The target, a regulator of nucleoside diphosphate kinase from Flavobacteriaceae: MKYDVIIIEKVEYELLKRIVSMAHYYKDSTYRASIEKLRNELDLAKIVSEKKMPKDVVRFNSKVEIATPFSVNKTYQIVTPDQSNIKENKVSILAPMGLALFGYAQGDEVEWEFPTGKNSIKIIGVEQIPKAIKI

The starting design, a 71-residue minibinder: ESELQRQIKVALKYFKDHLESPLTRKAYEEAKSAFENGEYQKAFSILMELWALIYEVRPEKYLKEEFGINQ

In silico complex, binder last:
């Protein structure tokens, strides 16, 4: 993680905390561990103003291009659960891919746990999409 | 067999028990067909999307409690 801690804007911080606190759906221990890891990272997060937000950090509405070790590249937009639509590549922050990517930056390598074990995924592009986030 | 092929096989076995909607069942069958046809990158790409679909969360209660929105 390029910035060592999650760097997050205050409105997005409050929203993410509430979303995570309402995540009562646990299919397996790996998913529960991912949610708990994000909760712990939010406790250590650096809350900054919008002007101080790094432009290369995966945040709400970011379009993120990733490269896998198998030459399969994907682009996802990280969204709130209510906006999820996989046909439009809009992935919920609470989906495994959302949990893995949030707070990382372009150029980072991220461990993503596919059902078969961990794969190293590289973030090769981050595009910020301005959108009002409702609280 | 390659690592990619191995991971696809394990993933297909795993996801078979997690097909709770027509959309997830269709994605599963498409990935399985691609694998059987030797299209391993395509199969893996579909399985990544299936993984996201299985854990998609849309809590109606969350929207009503936090935002007062009916959906």
């Amino acid at each position: 993680m390029k910035y060592d801690v999650i760097i997050i804007e205050k409105v997005e911080y409050e929203l993410l905390k509430r979303i995570v606190s309402m995540a009562h759906y646990y299919k397996d221990s790996t998913y529960r561990a991912s949610i708990e890891k994000l909760r712990n990272e939010l406790d250590l997060a650096k809350i900054v103003s919008e002007k101080k937000m790094p432009k290369d950090v995966v945040r709400f509405n970011s379009k993120v291009e990733i490269a896998t070790p198998f030459s399969v590249n994907k682009t996802y937009q990280i969204v709130t659960p209510d906006q999820s639509n996989i046909k439009e590549n809009k992935v919920s922050i609470l989906a495994p891919m959302g949990l893995a990517l949030f707070g990382y930056a372009q150029g980072d390598e991220v461990e993503w746990e596919f059902p078969t074990g961990k794969n190293s995924i590289k973030i090769i592009g981050v595009e910020q999409i301005p959108k009002a986030i409702k609280i | 067999e390659s690592e990619l092929q191995r991971q696809i096989k394990v993933a297909l076995k795993y996801f078979k028990d997690h097909l709770e909607s027509p959309l997830t069942r269709k994605a599963y069958e498409e990935a399985k067909s691609a694998f059987e046809n030797g299209e391993y990158q395509k199969a893996f790409s579909i399985l990544m999307e299936l993984w996201a679909l299985i854990y998609e969360v849309r809590p109606e209660k969350y929207l009503k409690e936090e935002f007062g929105i009916n959906q």

The binder's first helix lay against target loops carrying Phe70, Pro115 and Thr116. Its long third helix crossed the target's strands at Lys74, Trp112 and Phe114, then continued toward the loops around Pro96 and Ile86. All structures and binding changes described here were computed, and none was checked by experiment. Each step made one swap in the template, meaning the best design up to that point.

With glutamine in place of Trp51, on the binder's third helix, affinity was estimated to be far higher than that of the starting design. The tryptophan had rested against the target's Pro96, Trp112, Phe114 and Pro115. Glutamine kept Pro96 and Trp112 as neighbours and added hydrogen bonds to Trp112 and the backbone of target Glu113, while the binder's Val10 and Ala11 reached Pro115. A slimmer side chain may have both satisfied polar groups and let the first helix settle closer. This variant became the template.

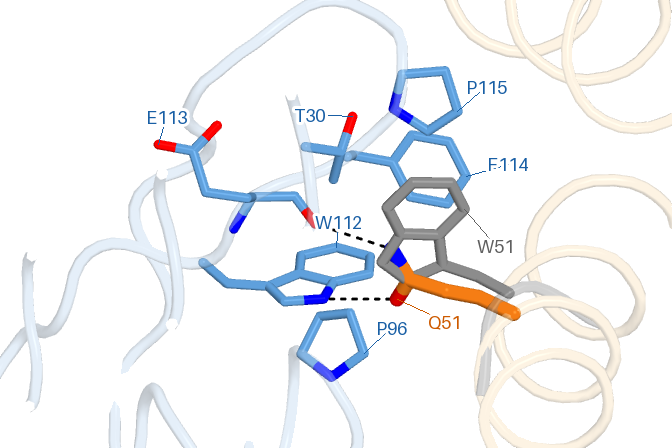
Glutamine (orange) in place of binder Trp51 (gray), with target residues including Pro96, Trp112 and Glu113 in blue. Throughout, dashed lines are the polar contacts of just the one model drawn; the text follows the consensus of the predictions, so the two can differ.

A quick pass on methionine in place of Gln51 suggested, in the model, that the swap hurt binding. Methionine touched the same target residues as tryptophan had, but the hydrogen bonds vanished, along with the first helix's new contacts. Hydrophobic contact apparently could not make up for the amide, and Gln51 stayed.

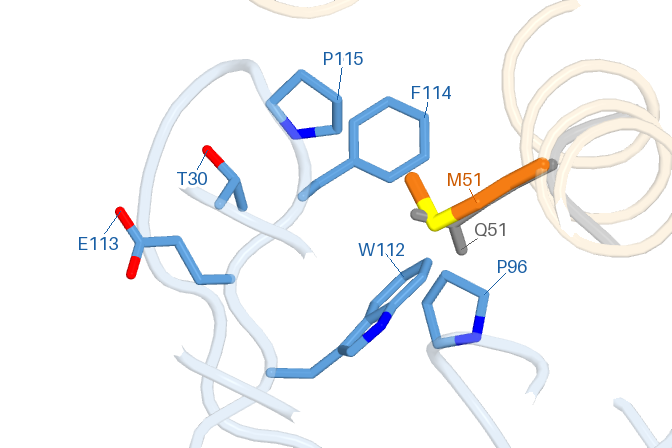
Methionine in place of Gln51, beside the target's Pro96, Trp112, Phe114 and Pro115.

As for tyrosine in place of Phe67, near the binder's C-terminus, the variant was predicted to bind much like the template. Phenylalanine had no lasting partner on the target, whereas tyrosine leaned on target Arg18 and hydrogen-bonded to the backbone there and at Ile19. Losses elsewhere, including the salt bridge from binder Glu66 to Arg18, may have cancelled the gain. The swap was dropped.

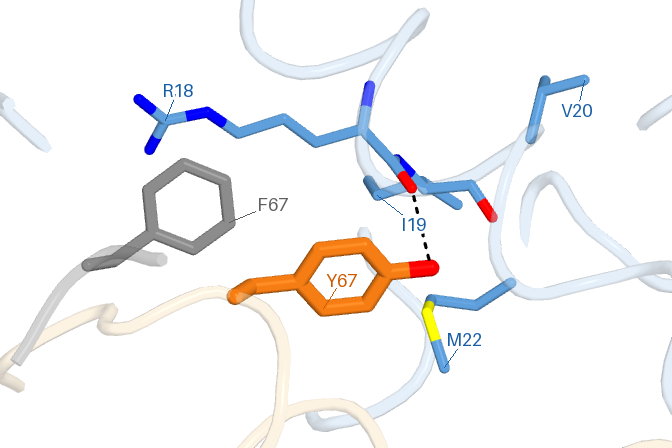
Tyrosine in place of Phe67 near target Arg18 and Ile19, with the old binder laid onto the new pose.

The next step tried glutamine in place of Arg58, on the third helix, and modelled binding held steady. Arginine had hydrogen-bonded to the backbone of target Ser84, while glutamine made no consistent contact. That bond seemed to be worth little, and the template was unchanged.

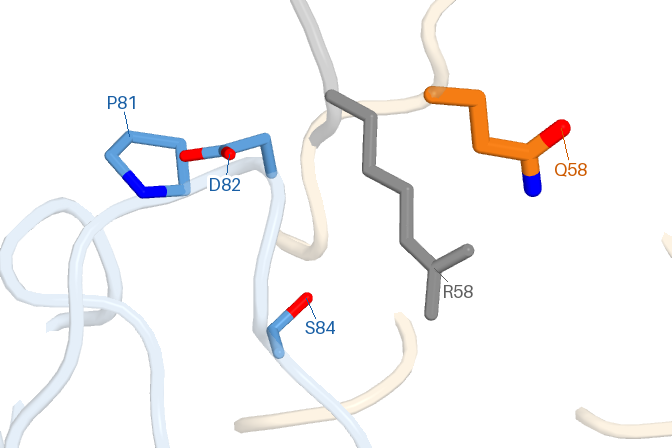
Glutamine in place of Arg58, with the target's Pro81, Asp82 and Ser84.

When it came to tyrosine in place of Pro59, one residue along, predicted binding improved. Proline had only grazed the target's Tyr25 and Pro81, but the aromatic ring lay against both. The binder's Glu56 also gained a hydrogen bond to the backbone of target Ile86, although hydrogen bonds to target Asp28 were lost. The ring probably filled space that proline left open, and removing proline may also have suited the helix. Tyr59 was carried forward.

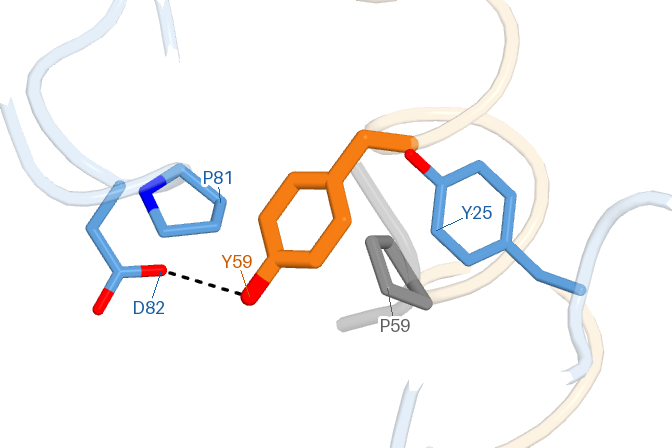
Tyrosine in place of Pro59 beside target Tyr25, Pro81 and Asp82, with the old binder laid onto the new pose.

Given aspartate in place of Glu49, also on the third helix, the model expected improved binding. Both acids formed a salt bridge with target Lys74 and touched Ile86, but the shorter one also hydrogen-bonded to target Tyr76. Elsewhere, binder Leu23 met target Lys87 and binder Ala52 met target Val91, while binder Glu56 gave up some contacts. The shorter reach plausibly allowed a closer fit, and Asp49 joined the template.

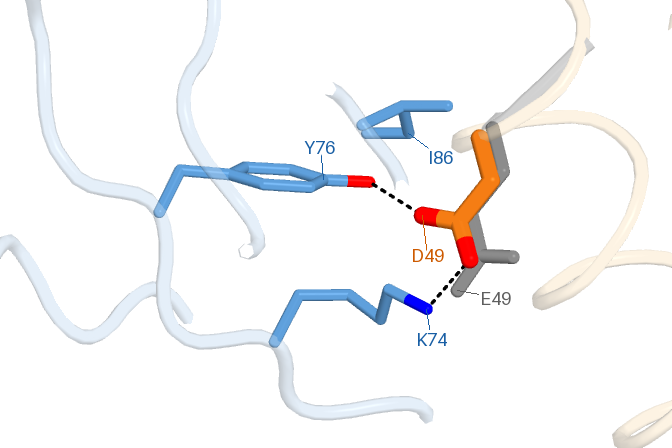
Aspartate in place of Glu49, with the target's Lys74, Tyr76 and Ile86.

With serine in place of Gln51, affinity was estimated to be lower than the template's. Serine only skimmed the target's Pro96 and Phe114, and the hydrogen bonds to Trp112 and Glu113 disappeared. Taken with tryptophan and methionine, this suggested that the position needed both a polar group and the length to deliver it. Glutamine was kept.

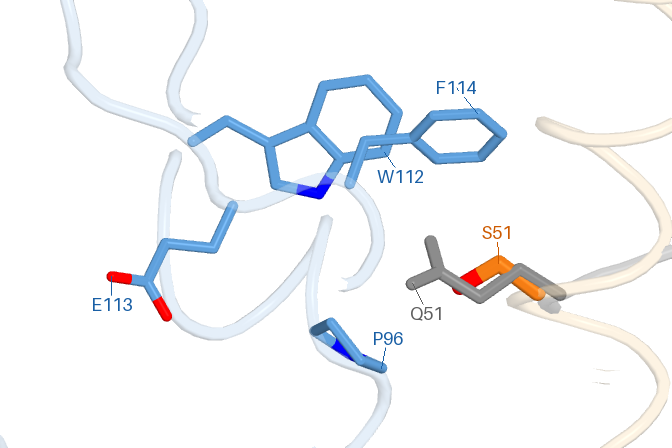
Serine in place of Gln51, among the target's Pro96, Trp112, Glu113 and Phe114.

Asparagine in place of Asp49 seemed binding-neutral in the prediction. The salt bridge to target Lys74 became a hydrogen bond, and the contacts with target Tyr76 and Ile86 survived. Since the longer glutamate had fared worse despite its charge, length and the bond to Tyr76 appeared to matter more than charge did. The template retained Asp49.

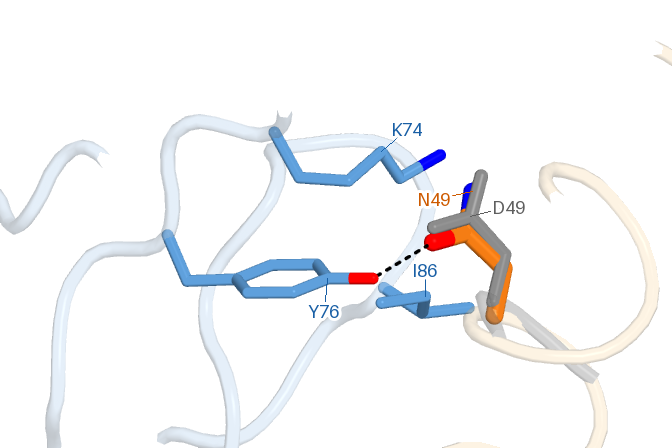
Asparagine in place of Asp49, with the target's Lys74, Tyr76 and Ile86.

As for tyrosine in place of Phe44, early in the third helix, the binder was expected to hold the target about as tightly as before. Either ring sat among the target's Thr68, Phe70, Val72, Trp112 and Phe114. Tyrosine added a hydrogen bond to target Asn119, but the backbone of binder Ser45 lost its bond to target Lys74. The shared ring probably did most of the work, and Phe44 remained.

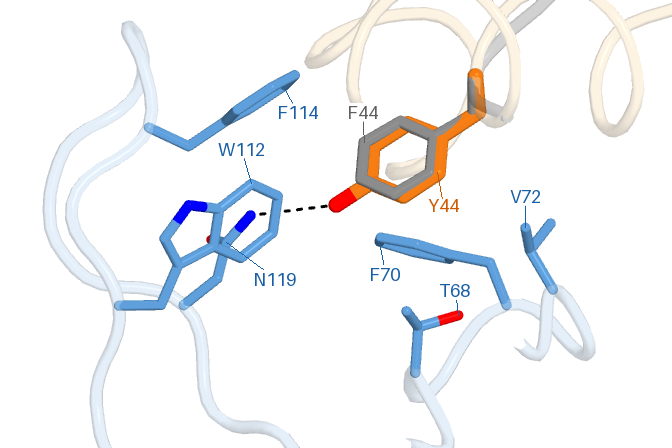
Tyrosine in place of Phe44, with target residues including Phe70, Trp112, Phe114 and Asn119.

Another step tried asparagine in place of Leu23, on the second helix, and binding stayed level, per the model. Leucine had leaned on target Lys87, which asparagine merely brushed. That contact looked dispensable, but the swap offered no advantage and was set aside.

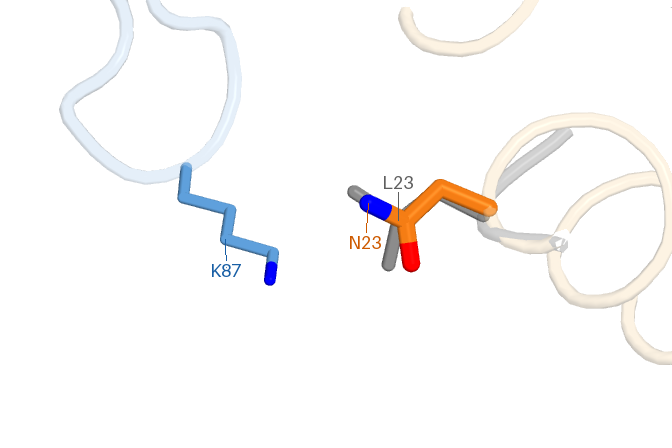
Asparagine in place of Leu23, next to the target's Lys87.

On the matter of tyrosine in place of Met48, predicted binding suffered. From the third helix, methionine had nestled against the target's Thr68, Lys74 and Trp112. Tyrosine reached target Val72 and Phe114 as well, yet the binder's Gln7, Val10 and Ala11 lost contacts with target Asn119, Pro115 and Phe114, respectively. The rigid ring may have wedged the first helix away, and the swap was not kept.

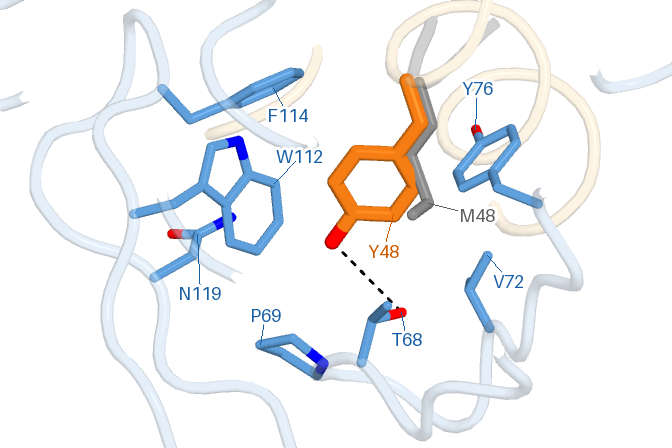
Tyrosine in place of Met48, with target residues including Thr68, Val72, Trp112 and Phe114.

Given arginine in place of Met48, the model expected diminished binding. Arginine hydrogen-bonded to the target's Tyr76 and Val72 backbone, but put a positive charge close to target Lys74, and binder Phe44 lost touch with target Thr68. Repulsion and the cost of burying a charge likely outweighed the new bonds. Neutral, flexible methionine stayed.

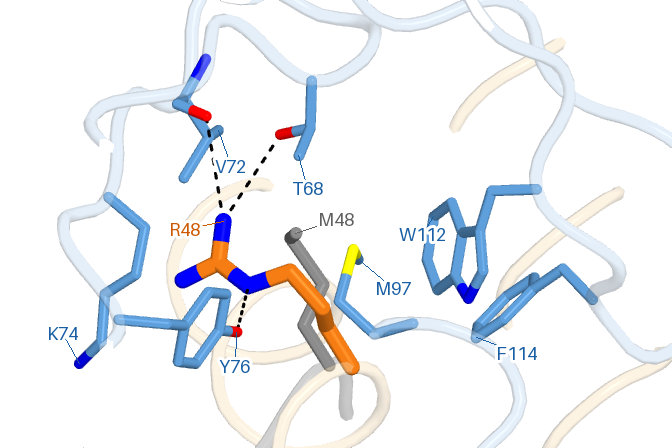
Arginine in place of Met48, with target residues including Val72, Lys74, Tyr76 and Trp112.

With glutamine in place of Arg58, now on the template carrying Tyr59 and Asp49, estimated affinity was close to the template's. In this setting arginine lay against target Tyr26, and glutamine did the same. The charge seemed unimportant, and nothing was carried forward.

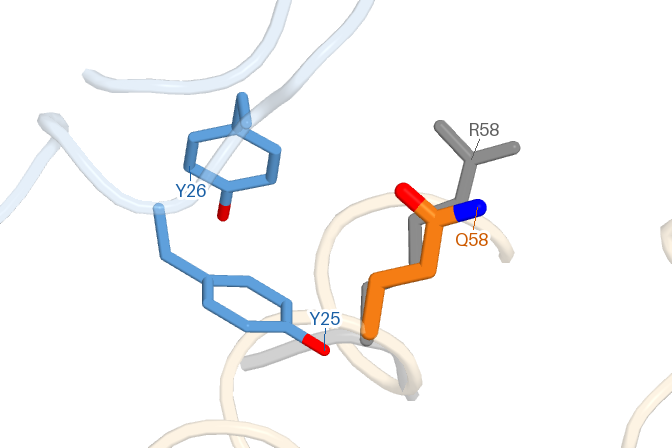
Glutamine in place of Arg58, beside the target's Tyr25 and Tyr26.

A pass on lysine in place of Arg58 came out neutral for computed binding. Lysine preserved the charge but made only glancing contact with target Tyr26, which suggested that this contact counted for little too. Arg58 was left as it was.

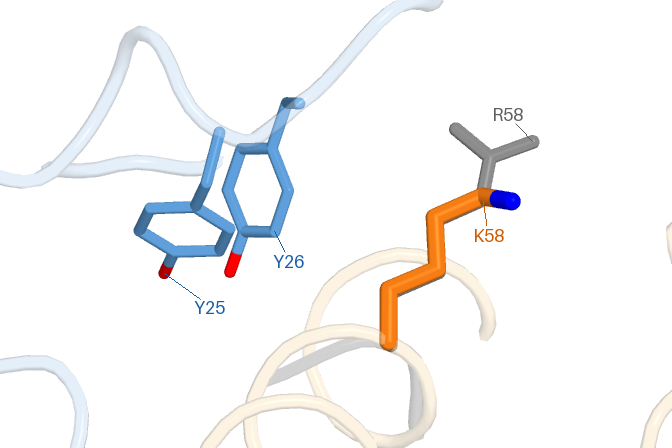
Lysine in place of Arg58, beside the target's Tyr25 and Tyr26.

With serine in place of Ala52, midway along the third helix, the variant was predicted to bind much as the template did. Both small side chains fitted against the target's Ile86 and Val91. The hydroxyl apparently had room but found no hydrogen-bond partner on the target, and alanine stayed.

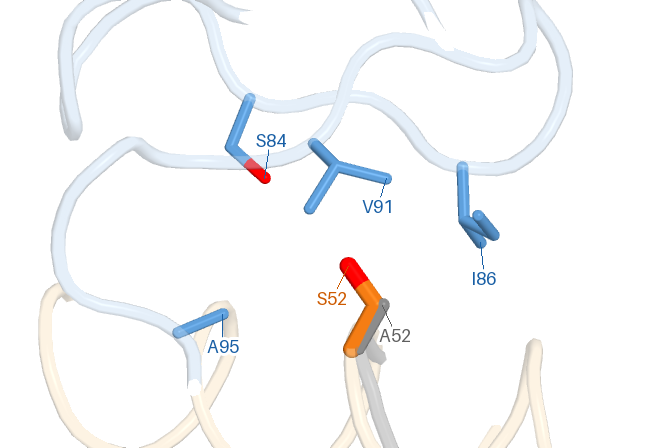
Serine in place of Ala52, with the target's Ser84, Ile86, Val91 and Ala95.

A further step tried phenylalanine in place of Tyr62, farther along that helix, and modelled binding held steady. The ring kept its contact with target Tyr25 and added Met22, while the binder's Tyr55 and Arg58 slipped off target Tyr26. The hydroxyl seemed unnecessary, and the template stood.

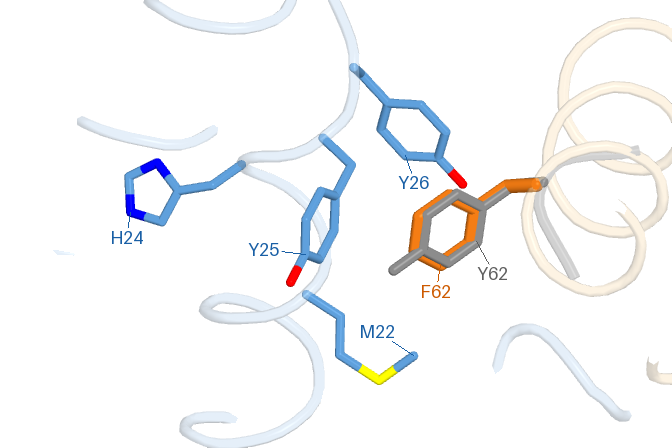
Phenylalanine in place of Tyr62, with the target's Met22, His24, Tyr25 and Tyr26.

In the case of phenylalanine in place of Tyr59, predicted binding was essentially unaffected. Like tyrosine, it touched the target's Tyr25, Pro81 and Asp82, and it also reached Met22. The advantage over proline therefore seemed not to depend on the hydroxyl. Tyr59 remained.

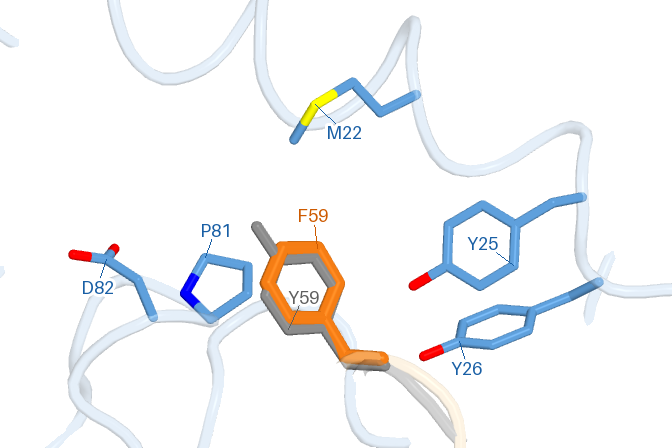
Phenylalanine in place of Tyr59, with target residues including Met22, Tyr25, Pro81 and Asp82.

Given asparagine in place of Arg6, on the first helix, the model expected roughly unaltered binding. Both side chains only skirted target Thr116, as might be expected at the rim of an interface. Some distant contacts shifted for no evident reason, and the swap was not adopted.

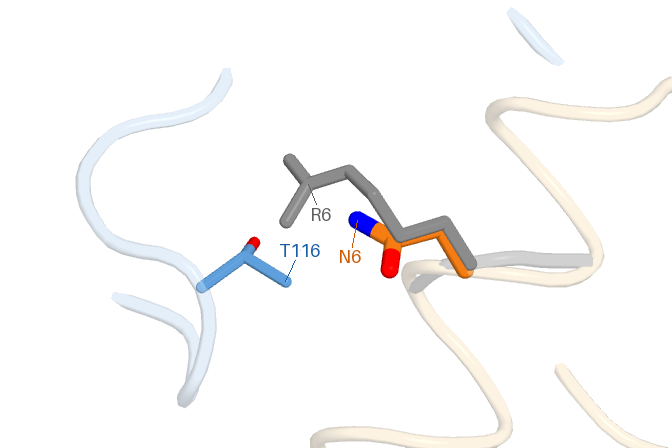
Asparagine in place of Arg6, near the target's Thr116.

The best design of the series carried Asp49, Gln51 and Tyr59, and was predicted to bind far better than the start, with a confidently modelled interface.

Its sequence: ESELQRQIKVALKYFKDHLESPLTRKAYEEAKSAFENGEYQKAFSILMDLQALIYEVRYEKYLKEEFGINQ

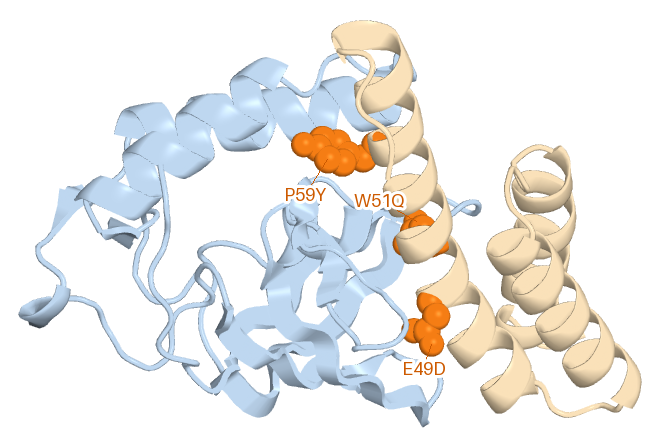
The whole final complex, with the target in pale blue, the binder in pale orange and the changed side chains Asp49, Gln51 and Tyr59 as orange spheres.

For this target, the predictions favored a third helix that combined snug hydrophobic contact with polar side chains of well-matched length. Binder position 51 did best with glutamine, which hydrogen-bonded to target Trp112 and the Glu113 backbone. Position 49 preferred a short aspartate or asparagine facing target Lys74 and Tyr76, and position 59 an aromatic ring against target Tyr25 and Pro81. An aromatic residue at 44 and methionine at 48 covered the target's strands. The binder's first helix and Tyr55 supplied further contacts whose importance went largely untested, while positions 6, 23, 52, 58, 62 and 67 tolerated the swaps tried.

The predictions argued against tryptophan, methionine or serine at 51, glutamate at 49, proline at 59, and a bulky ring or positive charge at 48. They also gave little reward to extra contacts for their own sake, so a side chain is best judged by how the rest of the interface fits around it.